User: A phenylalanine sits on a helix of my target, a PIN domain-containing protein from Campylobacterales. How does my minibinder meet it?

Target: MKTIYLLDTNIISYLADPNSPYRDKIKKKLLSLSEDDIVSVSIITLYELSYGLNTFDGASENKYIFEDGLMFIREYLDIYSLDIAEVDIFGILKSEYKESTGIAKTAIKKKDLDFLILATAINHNAVLVSNDTIFSKIAQTSPNLKYENWTK

Starting binder: RRRRVTVRLRRRRDDDDDEVIVVRARVSDDDNDRYYDVVYDGRDGRLIRIRANGADDALRERIRRRLRRIRPKRGGILLLFAELVEVLLED

Predicted structure:
Amino acid sequence: MKTIYLLDTNIISYLADPNSPYRDKIKKKLLSLSEDDIVSVSIITLYELSYGLNTFDGASENKYIFEDGLMFIREYLDIYSLDIAEVDIFGILKSEYKESTGIAKTAIKKKDLDFLILATAINHNAVLVSNDTIFSKIAQTSPNLKYENWTK
Amino acid sequence: RRRRVTVRLRRRRDDDDDEVIVVRARVSDDDNDRYYDVVYDGRDGRLIRIRANGADDALRERIRRRLRRIRPKRGGILLLFAELVEVLLED
């Protein structure tokens, strides 16, 4: 059976950072996947990585390696664009999160990119891979969310 | 230092007309371009050989050790990139 894994931006960043304490754990999980499994990212993750690339100070080896990694992701990973089917998923999940947590309006706005990625994961019946606590909280109350934290 | 590592995958037929997947890493800096071809069996994804002009046997063996358990297919391609870049930049 084929599983789709949707890796969030932080997971990609940890894999790219040789100093990350999570790098080996993420590599071990990637090695354990079936050859038929799909490793994917949201288009939102590409936007975030592109911004990160352009915040590097000048020309450096780290910038070039990051750029080359981004080009590899663009060419060889499955990338999910936002889909009209995700609009209602986004609205319902964000509204439910606000109601259940009581989070302030200004604070929940800062999570919009997370809710876009979440809606994409649900639309594709993918396992959302992240260490962000918002997703572990949502998984506790949404039994249909498939969620894994590869930094544990 | 301004090293670049570009990785490309291609399916093709080898000298014996067997289907293979060739993973080519290009490592470049100011005055140097080097190419490393990691060749996998096109059907079962097993690592067959490493071709590298001018690479010593020690580097070739390090690449083999890192990559031999990785399949160049959808579930393994991100890890393959990460390991290949890491081993080539350690030197």

Advisor: Every structure and effect here is a prediction, with no binding measurements behind it. That residue, target F72, touches V7 and L9 on the binder's first strand and F81 on its second helix. The strand runs past the target's acidic E67, D68 and E75, while the helix covers target L15, L30 and L31 and reaches the basic R23 and K27.

User: Taking the best design so far as the parent each time, does V7L reduce binding?

Advisor: Yes, predicted binding falls sharply. Leucine still touches target F72, but binder L9 loses that ring and binder R3 loses target E61. The longer side chain may unsettle the strand.

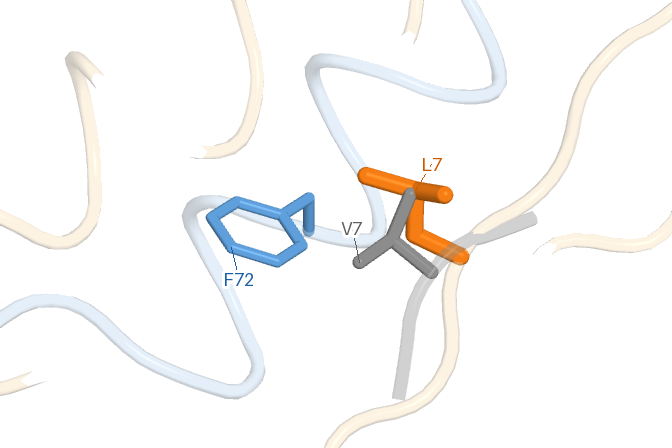
V7L beside target F72, with the old side chain gray, the new one orange and target residues blue. Each close-up shows one of several predicted models, with close polar atoms joined by dashes; the description keeps to bonds found in a majority of the models.

User: Is it true, as my colleague thinks, that the F81K variant binds more poorly than the parent?

Advisor: Yes, it is predicted to bind far more poorly. The phenylalanine rests against target G69 and F72. Lysine keeps F72 and forms a salt bridge with target D68, but leaves G69, and binder V5 loses its backbone hydrogen bond to D68. A charge pair seems a poor substitute for aromatic packing here.

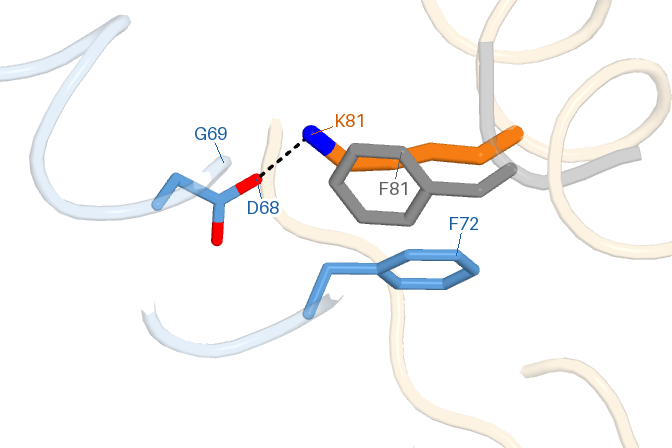
F81K with target D68, G69 and F72.

User: Any binding benefit from R2K?

Advisor: Yes, a predicted benefit, and this variant becomes the parent. In the binder's opening loop, both residues lie against target Y64. Lysine adds a hydrogen bond to the backbone of target A59, which may contribute.

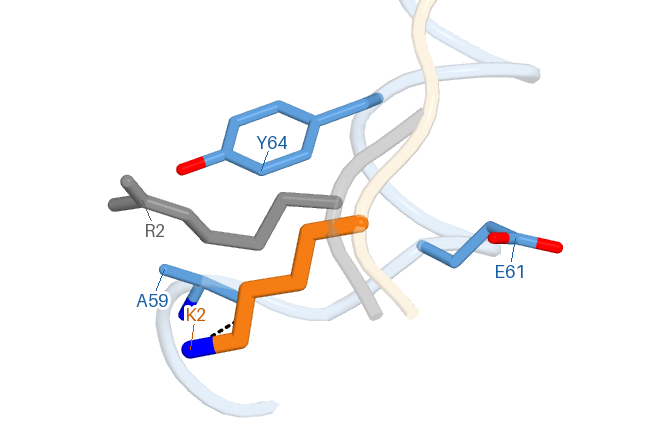
R2K with target A59, E61 and Y64.

User: Does E86D strengthen binding?

Advisor: No, modelled binding gets much weaker. Aspartate keeps the second helix's salt bridges to target R23 and K27, but the strand's contacts rearrange, and binder K2 and R3 lose contacts with target Y64 and E61. Reaching the same partners with a shorter side chain may shift the whole binder.

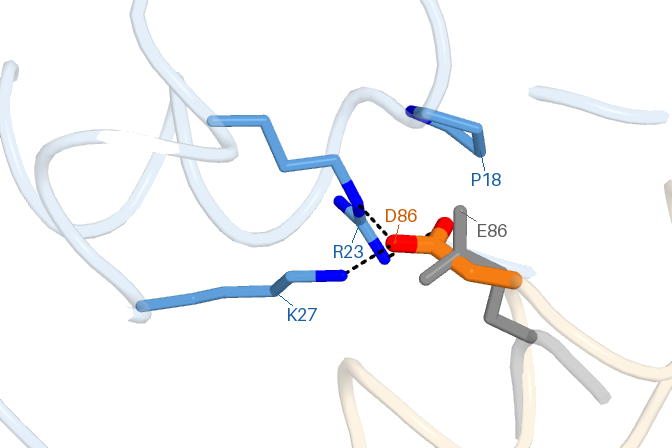
E86D with target P18, R23 and K27.

User: If we make G76R/I77Y, do we lose affinity?

Advisor: No, we gain predicted affinity, and both mutations join the parent. Early in the second helix, glycine has no lasting contact, whereas arginine hydrogen-bonds to the backbone of target L30, L31 and L33 and leans on L31 and E35. Arginine suits the free carbonyls typical of a helix end like this one. The tyrosine touches target F72 and Y76, as the isoleucine does. This variant cannot divide the credit between them.

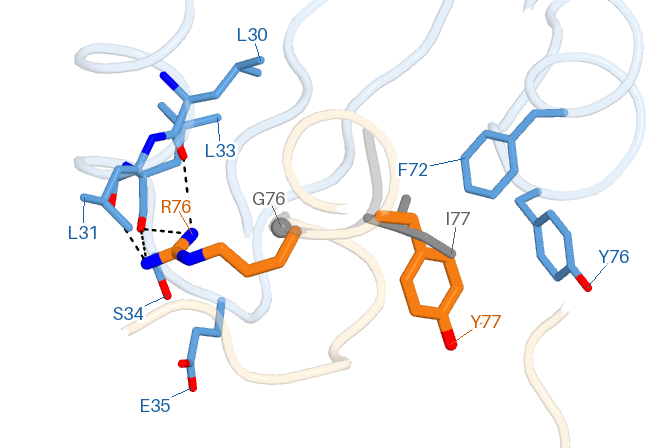
G76R/I77Y with target L30, L31, L33, E35, F72 and Y76.

User: Would K73F/L79Y be a step backward?

Advisor: Yes, computed binding worsens greatly. In the parent, loop residue K73 touches target E35, and L79 on the second helix nestles against target K27, L30 and L31. The variant cannot be placed reliably, so its contacts offer no explanation.

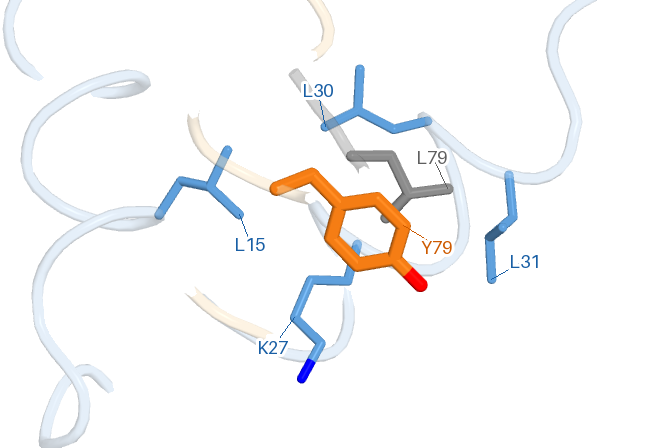
L79Y with target L15, K27, L30 and L31.

User: Does V85F reduce binding?

Advisor: Yes, it reduces predicted binding. This second-helix valine only grazes target I65. Phenylalanine makes fuller contact, but binder R3 and R4 lose contacts with target E61 and D68. The ring may push the strand's beginning aside.

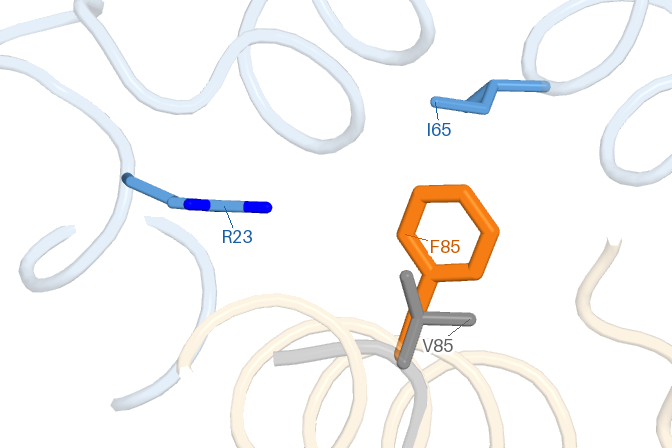
V85F with target R23 and I65.

User: My colleague thinks K2R/E83A binds more poorly than the parent. Is that so?

Advisor: Yes, far more poorly by prediction, and no dependable bound structure emerges. Binder K2 normally touches target Y64, while E83 on the second helix forms a salt bridge with target K27. Alanine cannot make that bridge, though this pair alone does not identify the cause.

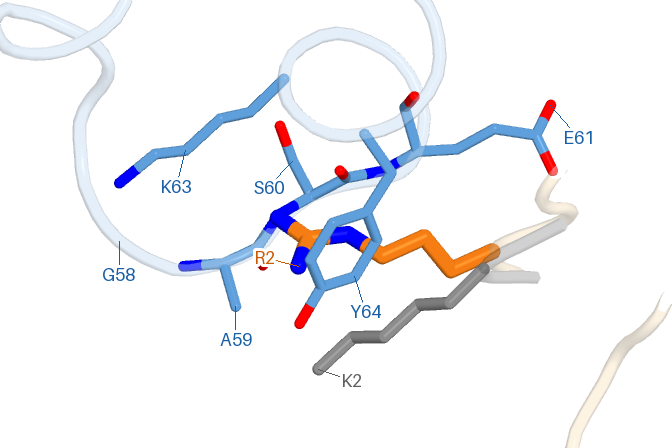
K2R laid onto the earlier design's pose, near target A59, E61 and Y64.

User: Any binding benefit from L79Y/A82L?

Advisor: None, it is a large predicted liability. Tyrosine keeps target K27, L30 and L31, and leucine at binder position 82 keeps target L15, yet distant binder R3 loses its hold on target E61. Extra bulk beneath the helix may tilt the binder.

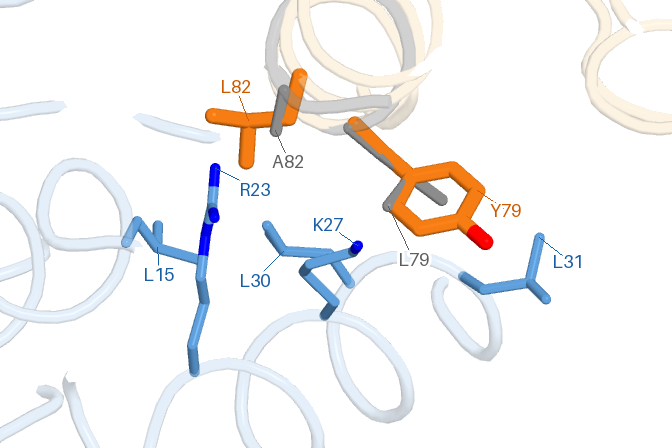
L79Y/A82L with target L15, R23, K27, L30 and L31.

User: Does L78M/L79Y strengthen binding?

Advisor: No, binding is expected to be much weaker. The parent's L78 fits against target L15, L30 and L77, sharing a hydrophobic patch with binder L79. A flexible methionine and a bulky tyrosine may fit that patch badly, but the variant's placement is too uncertain to tell.

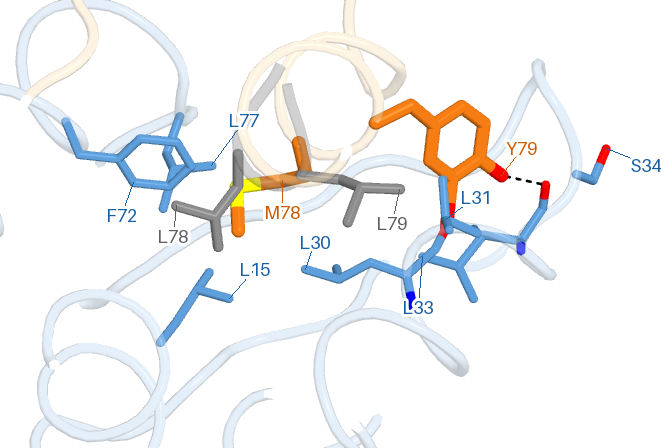
L78M/L79Y with target L15, L30, L31, F72 and L77.

User: If we make K2R alone, do we lose affinity?

Advisor: No, predicted affinity is about the same, and the parent keeps lysine. Arginine retains target Y64 and also touches A59, so lysine's earlier advantage does not show in this background. This points to E83A, and probably its lost salt bridge, as the trouble in K2R/E83A.

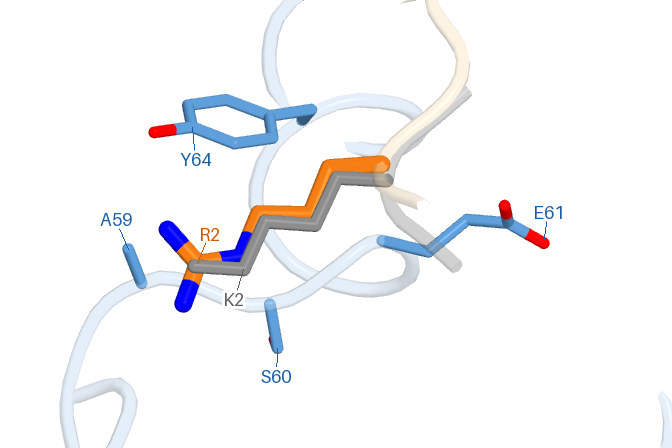
K2R with target A59, S60, E61 and Y64.

User: Would L9M/L79F be a step backward?

Advisor: Yes, modelled binding worsens severely, leaving no trustworthy complex. The parent's L9 touches target F72 and Y76 and makes a backbone hydrogen bond to the latter. Phenylalanine at binder position 79 lacks tyrosine's hydroxyl, so ring bulk beside target L30 and L31 is a shared suspect. However, each aromatic replacement there comes with a second mutation.

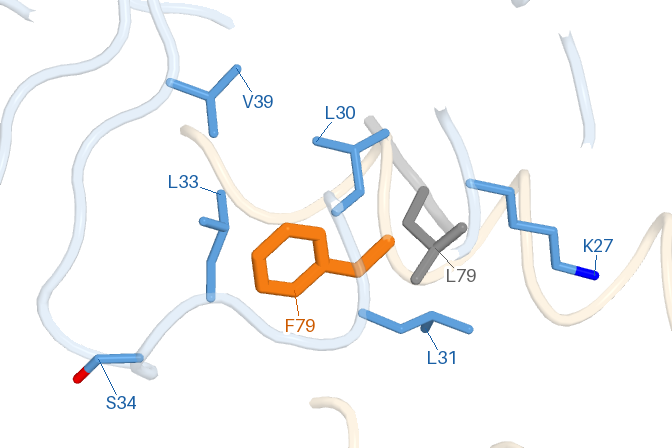
L79F with target K27, L30, L31 and V39.

User: Does R74L/E86D reduce binding?

Advisor: Yes, computed binding drops. At the start of the second helix, leucine gives up arginine's salt bridge to target D78 and only brushes E35 and D37. Binder D86 still pairs with target R23 and K27. Since E86D alone harms an earlier parent, the loss cannot be assigned to R74L.

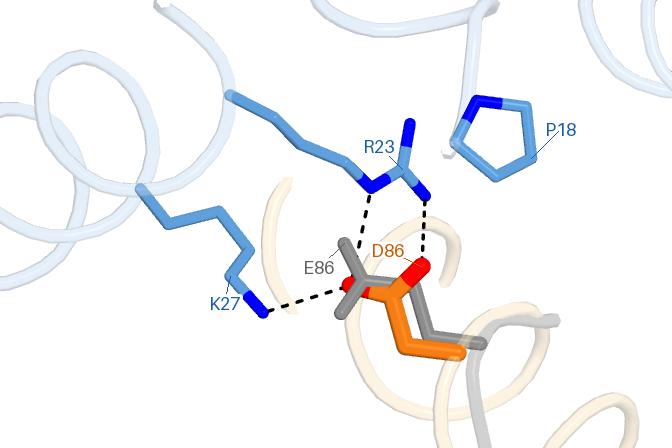
E86D with target P18, R23 and K27.

User: Is my colleague right that A82G binds more poorly than the parent?

Advisor: Yes, the predicted loss is large, with no reliable bound arrangement. Alanine's methyl group sits against target L15. Glycine removes it and tends to loosen helices, and either effect could matter.

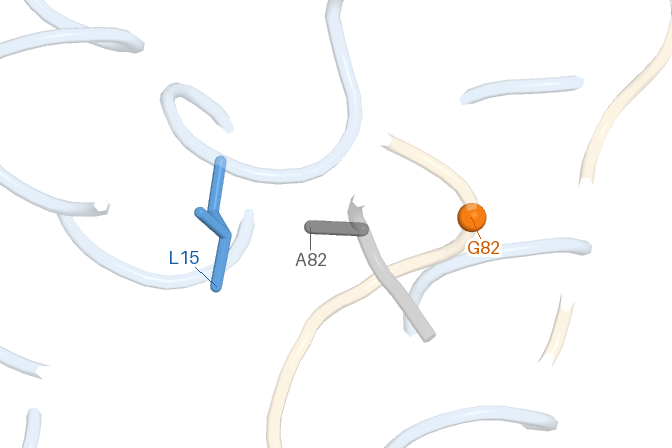
A82G with target L15.

User: Any binding benefit from R76M?

Advisor: None, it is a predicted liability. Methionine still touches target L31 but loses E35 and the hydrogen bonds to the backbone of L30, L31 and L33. This single mutation supports a role for arginine's polar tip, while leaving the contribution of binder Y77 open.

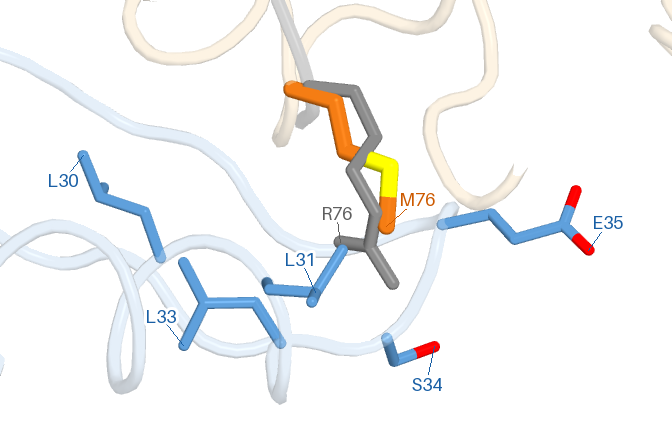
R76M with target L30, L31, L33, S34 and E35.

User: Does R69A/V85I strengthen binding?

Advisor: No, predicted binding weakens. Before and after, binder loop position 69 only skims target L31, and position 85 only skims target I65. Binder R4 loses packing against target D68, and binder R8 its salt bridge to target E75, but the local contacts do not explain why.

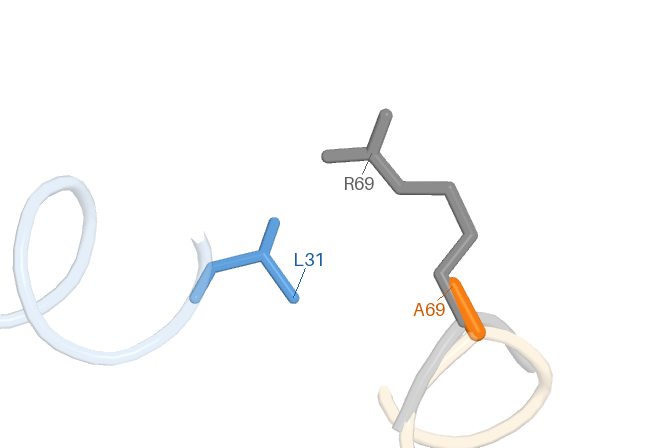
R69A with target L31.

User: If we make K2M/R4V, do we lose affinity?

Advisor: Yes, computed affinity falls. Methionine keeps target Y64 and spreads onto A59, S60 and E61. Valine, on the strand, also keeps Y64 but forfeits arginine's salt bridges to target E67 and D68. Other strand residues pick up D68, apparently without making up the difference.

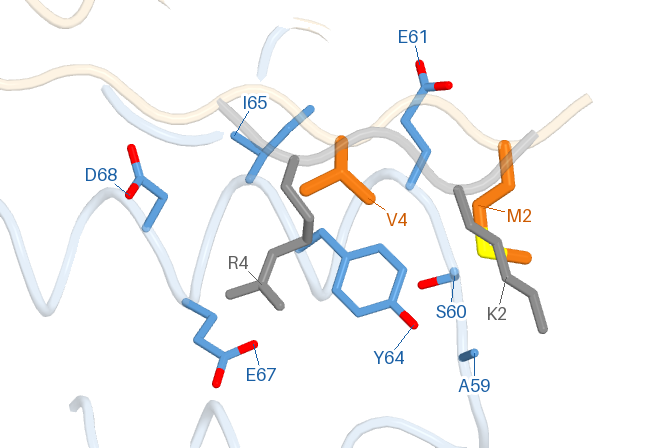
K2M/R4V with target A59, S60, E61, Y64, E67 and D68.

User: Would R4K/R74E be a step backward?

Advisor: Yes, a large one in predicted binding. Lysine stays against target Y64 but, despite its positive charge, loses the bridges to E67 and D68. Glutamate at binder position 74 replaces a salt bridge to target D78 with a like charge nearby. Both plausibly hurt.

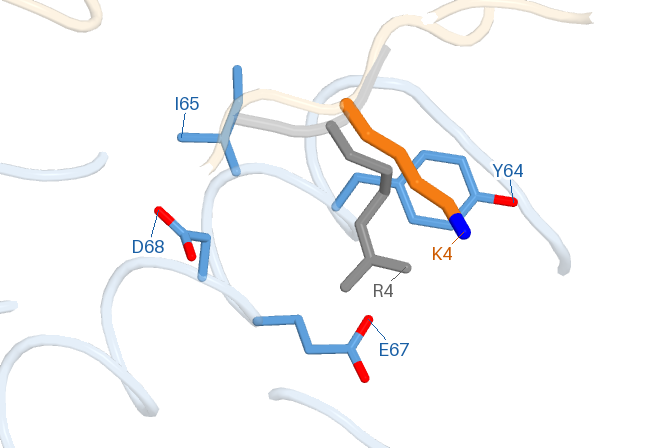
R4K with target Y64, I65, E67 and D68.

User: Which design comes out best, and what does this target want?

Advisor: The best carries R2K/G76R/I77Y. It is predicted to bind better than the start, with a confidently modelled interface.

Final binder: RKRRVTVRLRRRRDDDDDEVIVVRARVSDDDNDRYYDVVYDGRDGRLIRIRANGADDALRERIRRRLRRIRPKRGRYLLLFAELVEVLLED

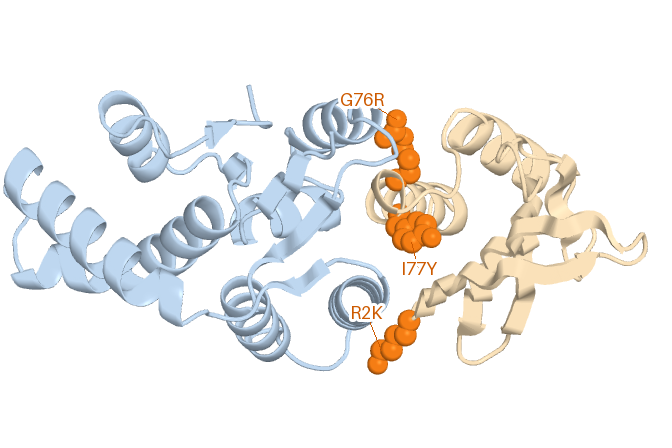
The final complex, with the target pale blue, the binder pale orange and side chains that differ from the start as orange spheres.

The predictions favor a closely fitted hydrophobic center. Binder V7, L9, Y77 and an aromatic F81 gather around target F72, while binder L78, L79 and a small A82 cover the target's leucine patch.

Around that center, they favor long polar side chains matched to the local surface. Binder R76 donates hydrogen bonds to the target backbone at L30, L31 and L33, and binder glutamates 83 and 86 meet the basic patch of target R23 and K27. Binder R4 pairs with target E67 and D68, and binder R74 with target D78, though the evidence for these arginines comes only from paired mutations. Binder position 2 accepts lysine or arginine in the final background.

The predictions disfavor extra bulk at binder positions 7 and 85, lysine at 81, glycine at 82, methionine at 76 and a shorter acid at 86. Alanine at 83 and aromatic rings at 79 are probably also best avoided. Several variants keep or add local contacts while losing distant ones, so judge each mutation across the whole interface.